Target, a DUF305 domain-containing protein from Deinococcaceae: MNVRLFLVGLTALALVGAPARAQMDHSMHTATPDTAPLSRLSGKAFDRAYLSMMVAHHQGALAMTRAVQARLTDPQVKSWAAAILREQTREIDSMNAWLRTLGGADTNAQRLMAGSMQGMTARLSAAGNADQAFVTQMLPHHASAVDMANLALQKSSDARVLKLSRSIIRAQADEMYAFRLWRAPRR

Starting design, an 89-residue minibinder with three helices: DEEEEFYKIMKLYFEHKFGFDSLASELDSEEDLEKKIEKLEKLIELREQFEKDAEEDGLEEYLANKLEYFDSIIAENAEAIEEEIEKNQ

Modelled complex:
């Protein structure tokens, strides 16, 4: 008998039941609270924070890629890794140049973003199958970049930020799609 | 201080989001049933730690929909694992 599995399943179902009922009661009288840190900012403060965080976020992708690059064996995964290194380095250079015109980077935001991604790099470094680990960890990395860029498309008035954010969404959503197809079971 | 609150929210939000999302991505690609259960247990632990950390910082209301997201992912995986167990019986 799988008592451990049964208990885990009961715990998970209890979590869903309780939050869902509490959330329903709250939604009858209030708007959903804003939990995204960038959504609280506007104007140049938004642009500066967004670019600062995205620089560190991109630097995290470079660190993840460098951590496993020598162990990658699949030609397609190697090609994605090379493209990420090239493309995100170029984007970092652009964002840093623009940050200089916005009062400089928010280095506290950059430090916190970098720290939050150390677990992903560690998982990659420890993984036995580097190709699989790269694709597996880069998916959620890209998803968060797309989320932040989507918010930038809604909030920024800076043409450079808007153009970059569109480009990030297009490139990283395409890669996420390709990662999902590559990772799908093969016969 | 609004600036201090911004960094508290940012730190809590991204530290737990990337930890949770990274492990959830590994569970999604996992084929071994026992390892799926282990990863699911760790997701529950991360979710509980997130709630505790948010409460200690007085940020629970700001992060409530993130808890809802975590709980939905945990429930989906728990249901999938239960179905796999029934299928293998």
């Amino acid at each position: 008998m799988n008592v451990r599995l049964f208990l885990v399943g009961l715990t998970a179902l209890a979590l869903v039941g309780a939050p869902a009922r509490a959330q329903m009661d709250h939604s009858m009288h209030t708007a959903t609270p804003d939990t995204a840190p960038l959504s609280r900012l506007s104007g140049k403060a938004f642009d500066r924070a967004y670019l600062s965080m995205m620089v560190a976020h991109h630097q995290g992708a470079l660190a993840m890629t460098r951590a496993v690059q020598a162990r990658l064996t699949d030609p397609q995964v190697k090609s994605w890794a090379a493209a990420i290194l090239r493309e995100q380095t170029r984007e970092i250079d652009s964002m840093n140049a623009w940050l200089r015109t916005l009062g400089g980077a928010d280095t506290n935001a950059q430090r916190l973003m970098a720290g939050s991604m150390q677990g992903m790099t560690a998982r990659l470094s420890a993984a036995g199958n580097a190709d699989q680990a790269f694709v597996t960890q880069m998916l959620p990395h890209h998803a968060s970049a797309v989320d932040m860029a989507n918010l930038a498309l809604q909030k920024s008035s800076d043409a450079r930020v808007l153009k970059l954010s569109r480009s990030i969404i297009r490139a990283q959503a395409d890669e996420m799609y390709a990662f999902r197809l590559w990772r799908a079971p093969r016969r | 201080d609004e600036e201090e609150e911004f960094y508290k929210i940012m730190k809590l939000y991204f530290e737990h989001k990337f930890g949770f999302d990274s492990l959830a991505s590994e569970l999604d690609s996992e084929e071994d049933l026992e390892k799926k259960i282990e990863k699911l247990e760790k997701l529950i632990e991360l979710r509980e730690q997130f709630e505790k950390d948010a409460e200690e910082d007085g940020l629970e209301e700001y992060l409530a929909n993130k808890l809802e997201y975590f709980d939905s992912i945990i429930a989906e995986n728990a249901e999938a694992i239960e179905e796999e167990i029934e299928k293998n019986q």

The site is mostly helical. Binder helix 1 lies across a nonpolar patch formed by target P37, M53, L112, M113, M117 and M120, flanked by target R40 and D106 at one end and R123, Q137 and R183 at the other. Helices 2 and 3 mainly meet the target's N-terminal region. Every structure here is computed, and every binding verdict is a prediction drawn from a modelled interface rather than a measurement.

## Mutant 1

Q: How would you characterise the binding outcome of S22E with R47W?

A: Greatly impaired binding is predicted. Binder S22, in helix 1, rests against target M120 and hydrogen-bonds to target R123 and Q137, while binder R47, in helix 2, touches target L15. The mutant cannot be placed reliably, so neither swap can be singled out. The starting design stays.

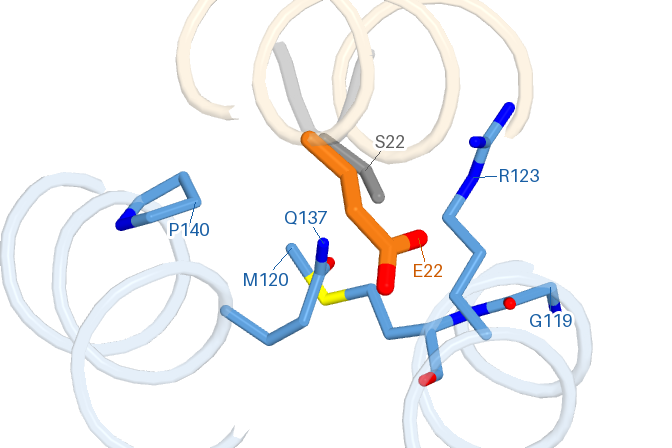
S22E laid onto the earlier pose, with the old side chain gray, the new one orange, and target residues including M120, R123 and Q137 blue. Each close-up shows one of several predicted models, with close polar atoms joined by dashes; the text goes by what most predictions agree on, which may be fewer bonds.

## Mutant 2

Q: Say we put E79Q into the binder. Gain, loss, or no real change?

A: No real change in predicted binding. Neither side chain at this helix 3 position keeps hold of the target. The pose shifts and contacts with target L5, L15 and V16 disappear, suggesting they contribute little. The swap is not kept.

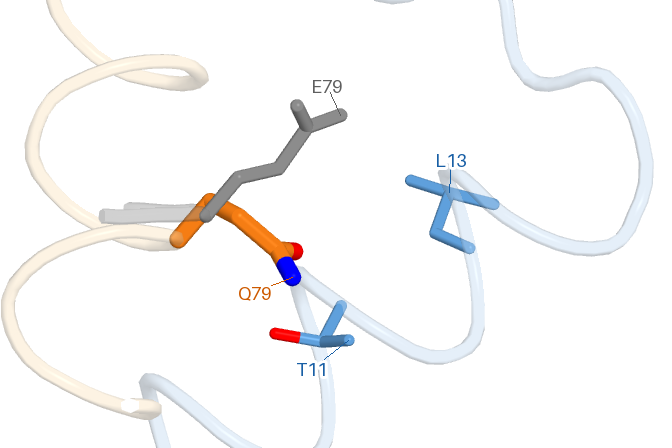
E79Q with target T11 and L13.

## Mutant 3

Q: Evaluate Y7V: better binder, worse binder, or equivalent?

A: A far worse binder, as modelled. In helix 1, binder Y7 hydrogen-bonds to target D106 and lies against target N108, A109 and L112. Valine lacks both ring and hydroxyl, which may explain why no dependable pose emerges.

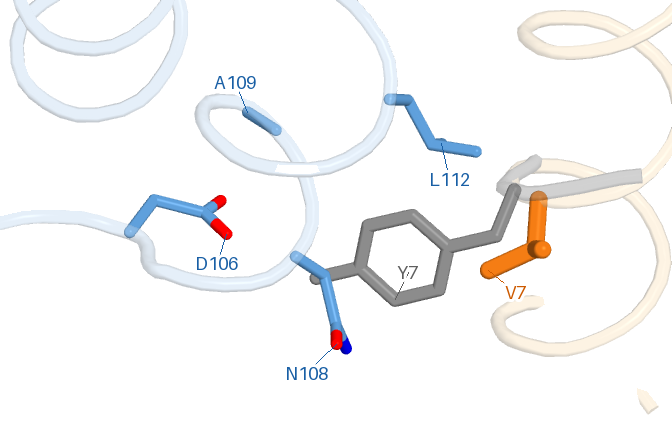
Y7V with target D106, N108, A109 and L112.

## Mutant 4

Q: What is the binding outcome of Y62H?

A: Improved binding is predicted. In helix 3, the smaller histidine touches target R40 just as tyrosine does, and binder E68 loses its contact with target Q23. These contacts do not explain the gain. Y62H is carried forward in the best design so far.

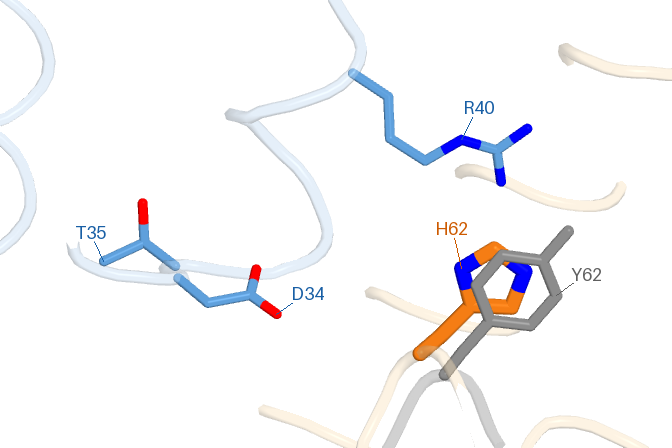
Y62H with target D34, T35 and R40.

## Mutant 5

Q: Suppose we add M10V and S22N. Gain, loss, or no real change?

A: A large predicted loss. Binder M10 reaches from helix 1 to target P37, M53, A109, L112 and M113; the shorter valine retains only P37 and L112. Binder N22 keeps the hydrogen bond to target Q137 but gives up target M120 and R123. Thinner nonpolar packing is a likely cause, though either swap could contribute.

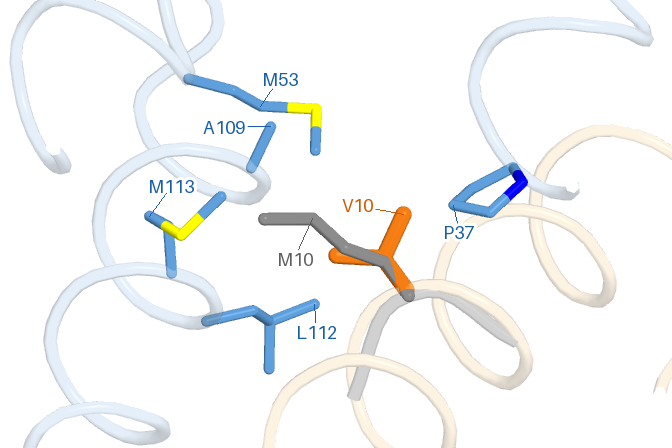
M10V with target P37, M53, A109, L112 and M113.

## Mutant 6

Q: Evaluate Y7W with E38D: better, worse, or equivalent?

A: Far worse, by prediction. Binder W7 keeps tyrosine's neighbours but not its hydrogen bond to target D106, and binder M10 loses target A109 and M113. In helix 2, D38 turns a glancing contact with target R4 into a salt bridge. The bulkier ring may unsettle helix 1, but its effect is not isolated.

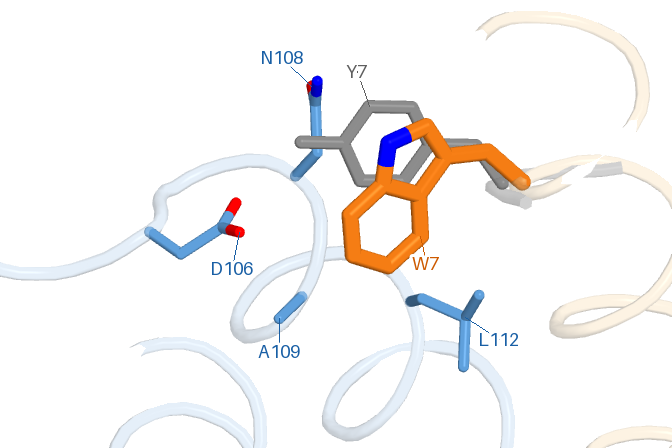
Y7W with target D106, N108, A109 and L112.

## Mutant 7

Q: How would you characterise binding after F6I?

A: Predicted binding is essentially unchanged. Isoleucine preserves this helix 1 position's contacts with target P37 and L41 and adds R40, while neighbouring contacts come and go. An aromatic ring seems dispensable here. The swap is not kept.

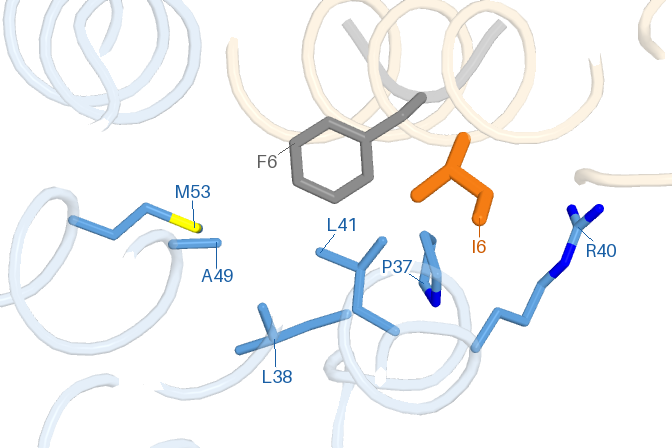
F6I with target residues including P37, R40 and L41.

## Mutant 8

Q: Say we introduce F6L and I9V. Gain, loss, or no real change?

A: A predicted loss. Binder L6 meets the same target residues as I6 does. One turn along, shortening I9 to valine keeps target P37 but drops R40. Binder E5 also loses its salt bridge to target R40, and binder M10 loses target M53. This loosening may matter, although the two swaps cannot be separated.

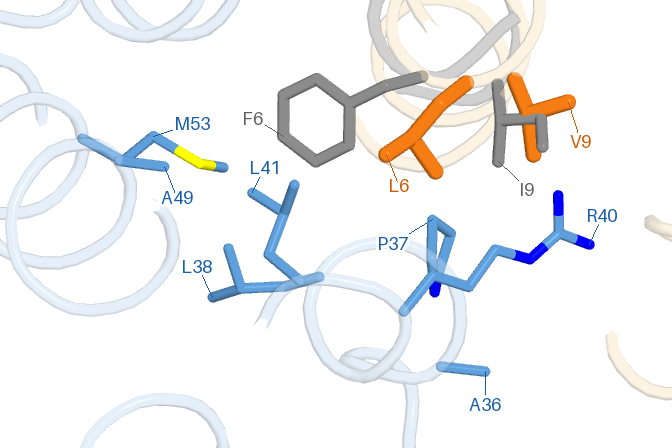
F6L and I9V with target residues including P37, R40, L41 and M53.

## Mutant 9

Q: Do E26K and L63E make a better, worse, or equivalent binder?

A: A far worse binder is expected. In helix 1, binder E26 forms a salt bridge with target R123 and a hydrogen bond with target Q137; in helix 3, L63 only grazes target A36. Lysine could repel the arginine, but with paired swaps and no trustworthy pose, that remains an inference.

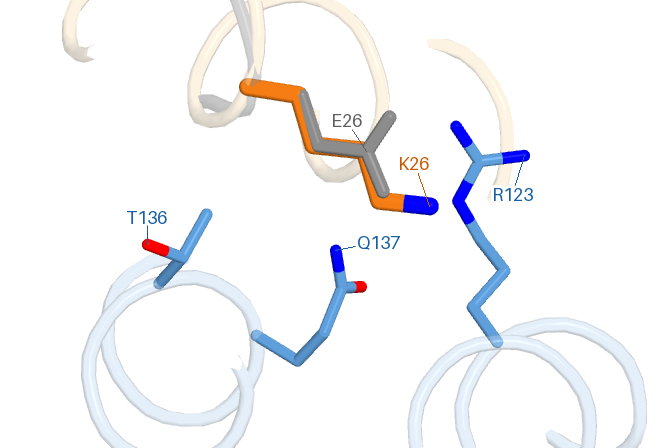
E26K laid onto the earlier pose, with target R123, T136 and Q137.

## Mutant 10

Q: What happens to binding with Y7F and E61L?

A: Predicted binding is greatly impaired, and the binder's placement is uncertain. Phenylalanine keeps the ring but lacks the hydroxyl that bonds to target D106. Binder E61, in helix 3, has no lasting target contact. Every replacement of Y7 removes that hydroxyl, suggesting it matters, though E61L may share the blame here.

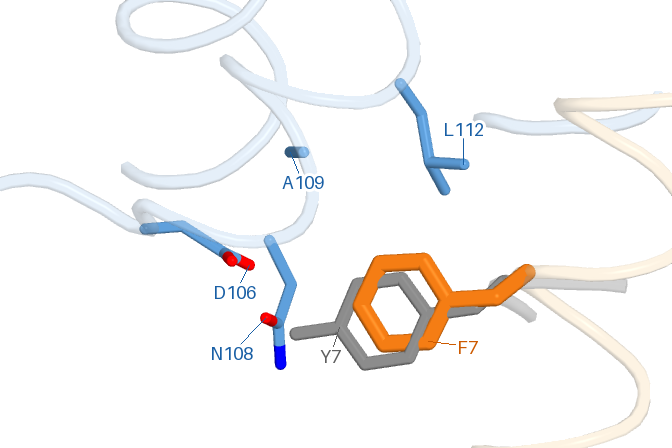
Y7F with target D106, N108, A109 and L112.

## Mutant 11

Q: Say we build in N65R and E82L. Gain, loss, or no real change?

A: A predicted gain. Neither helix 3 position has a steady target contact in the best design so far. The long R65 side chain now reaches target loop residues T32 and D34, while binder L82 stays unengaged and binder E26 picks up target T136. The loop contact is a plausible reason, but neither swap is tested alone. Both are carried forward with Y62H.

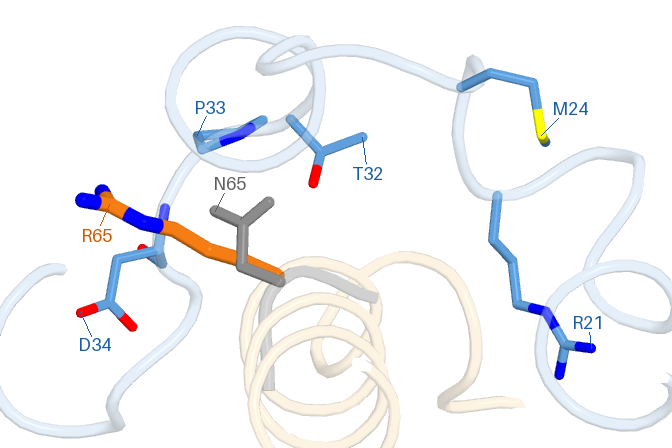
N65R with target residues including T32, P33 and D34.

## Mutant 12

Q: Evaluate F14M with E34A: better, worse, or equivalent?

A: Far worse, as computed. Binder F14, in helix 1, sits among target P37, M53, M113 and M148. Methionine trades target M53 and M148 for L112 and S116, and the pose moves. In helix 2, E34A removes a salt bridge to target R4. Losing either the rigid ring or the charge could be responsible.

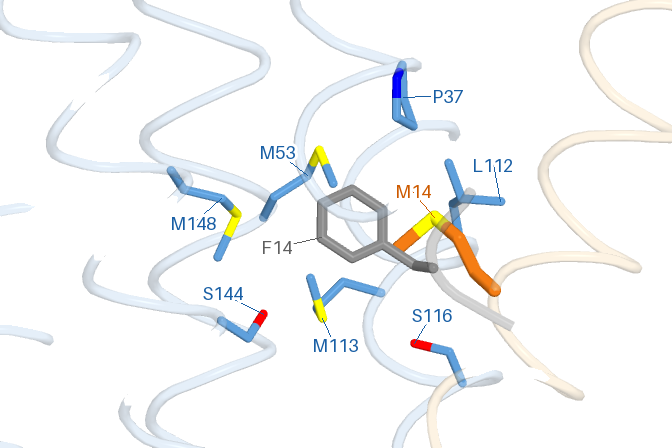
F14M with target residues including P37, M53, M113 and M148.

## Mutant 13

Q: How would you characterise the outcome of H62Y?

A: Greatly impaired binding is predicted. Binder H62 now only brushes target T35, the restored tyrosine finds no steady partner, and binder E26 loses target T136. Such small changes hardly explain the drop, but the swaps in both directions favor histidine, which stays.

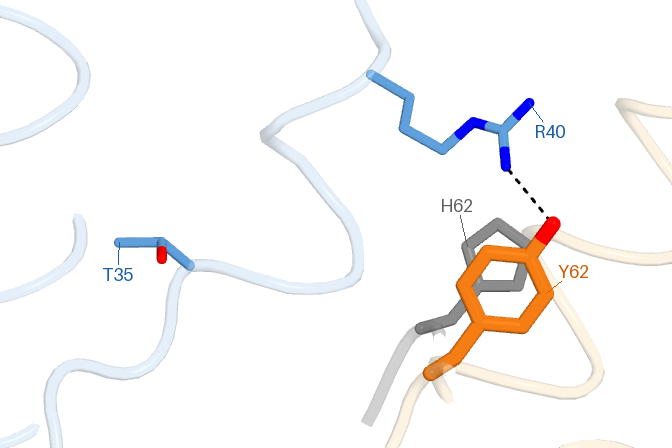
H62Y with target T35 and R40.

## Mutant 14

Q: Suppose the binder carries F18G. Gain, loss, or no real change?

A: A large predicted loss, with no reliable bound arrangement. Binder F18 nestles among target M113, S116, M117, M120 and S144, where flexible methionines suit an aromatic ring. Glycine probably leaves a gap and may also destabilise helix 1.

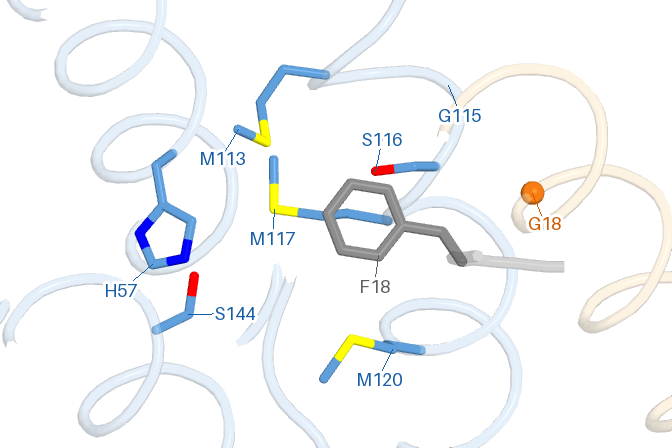
F18G with target residues including M113, M117 and M120.

## Mutant 15

Q: Is the binder better, worse, or equivalent with K17Y and E51W?

A: Far worse, by prediction. In helix 1, tyrosine touches target S144 as lysine does, and in helix 2, neither E51 nor W51 steadily engages the target. The pose shifts and binder E15 loses target S116, but the contacts offer no clear explanation.

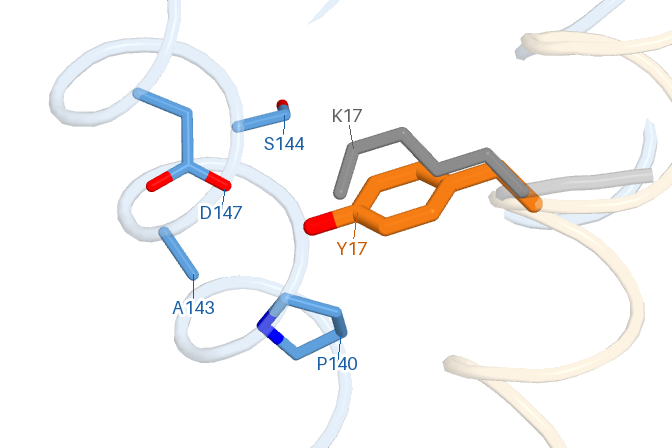
K17Y with target P140, A143, S144 and D147.

## Mutant 16

Q: What is the binding outcome of I9M with D71E?

A: Predicted binding is about the same. Binder M9 keeps target P37 and R40 and adds A36. In helix 3, D71E exchanges a faint contact with target L15 for one with V16. Each swap preserves its chemical character, which may be why the pair is tolerated. Neither is kept.

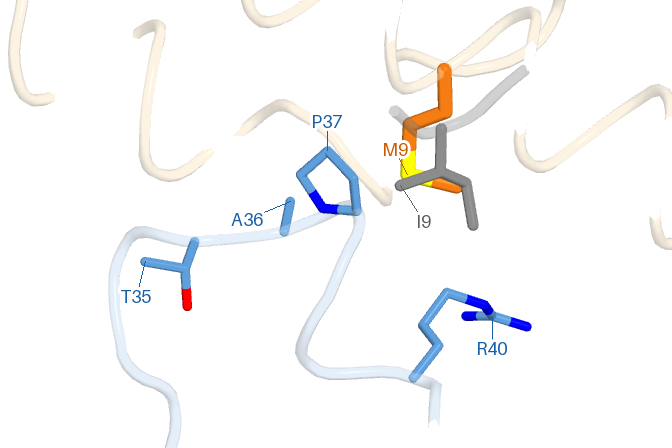
I9M with target T35, A36, P37 and R40.

## Mutant 17

Q: Say we put in A75K. Gain, loss, or no real change?

A: No real change is predicted. Binder A75, in helix 3, has no persistent target contact, and lysine merely skims target L15, so there appears to be room for its length and charge. The swap is not kept.

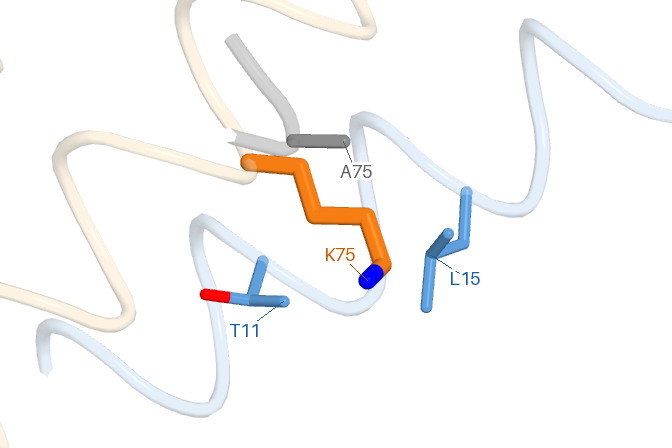
A75K with target T11 and L15.

## What this target wants

The overall best design carries Y62H, N65R and E82L. It is predicted to bind better than the start, and its interface is modelled with confidence.

Final design: DEEEEFYKIMKLYFEHKFGFDSLASELDSEEDLEKKIEKLEKLIELREQFEKDAEEDGLEEHLARKLEYFDSIIAENAEAILEEIEKNQ

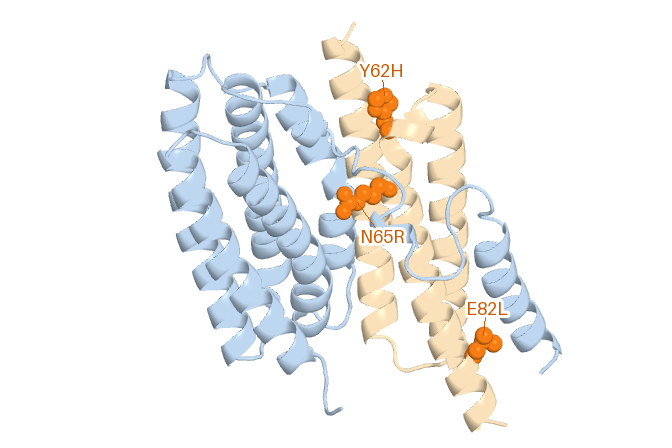
The final complex, with the target pale blue, the binder pale orange, and the Y62H, N65R and E82L side chains as orange spheres.

The predictions favor an interface carried by binder helix 1. Single swaps support tyrosine at 7, bonded to target D106, and phenylalanine at 18 among the target's methionines. Paired swaps suggest, less firmly, keeping the binder's long nonpolar M10, aromatic F14, small polar S22, and acidic E26 opposite target R123. Binder position 6 accepts isoleucine, and position 9 accepts methionine alongside D71E, but F6L with I9V is disfavored.

In helix 3, the predictions favor histidine over tyrosine at 62, and arginine at 65 together with leucine at 82, while 75 and 79 tolerate the swaps tried. They argue against shrinking the central nonpolar side chains, removing the Y7 hydroxyl, or placing a positive charge opposite target R123.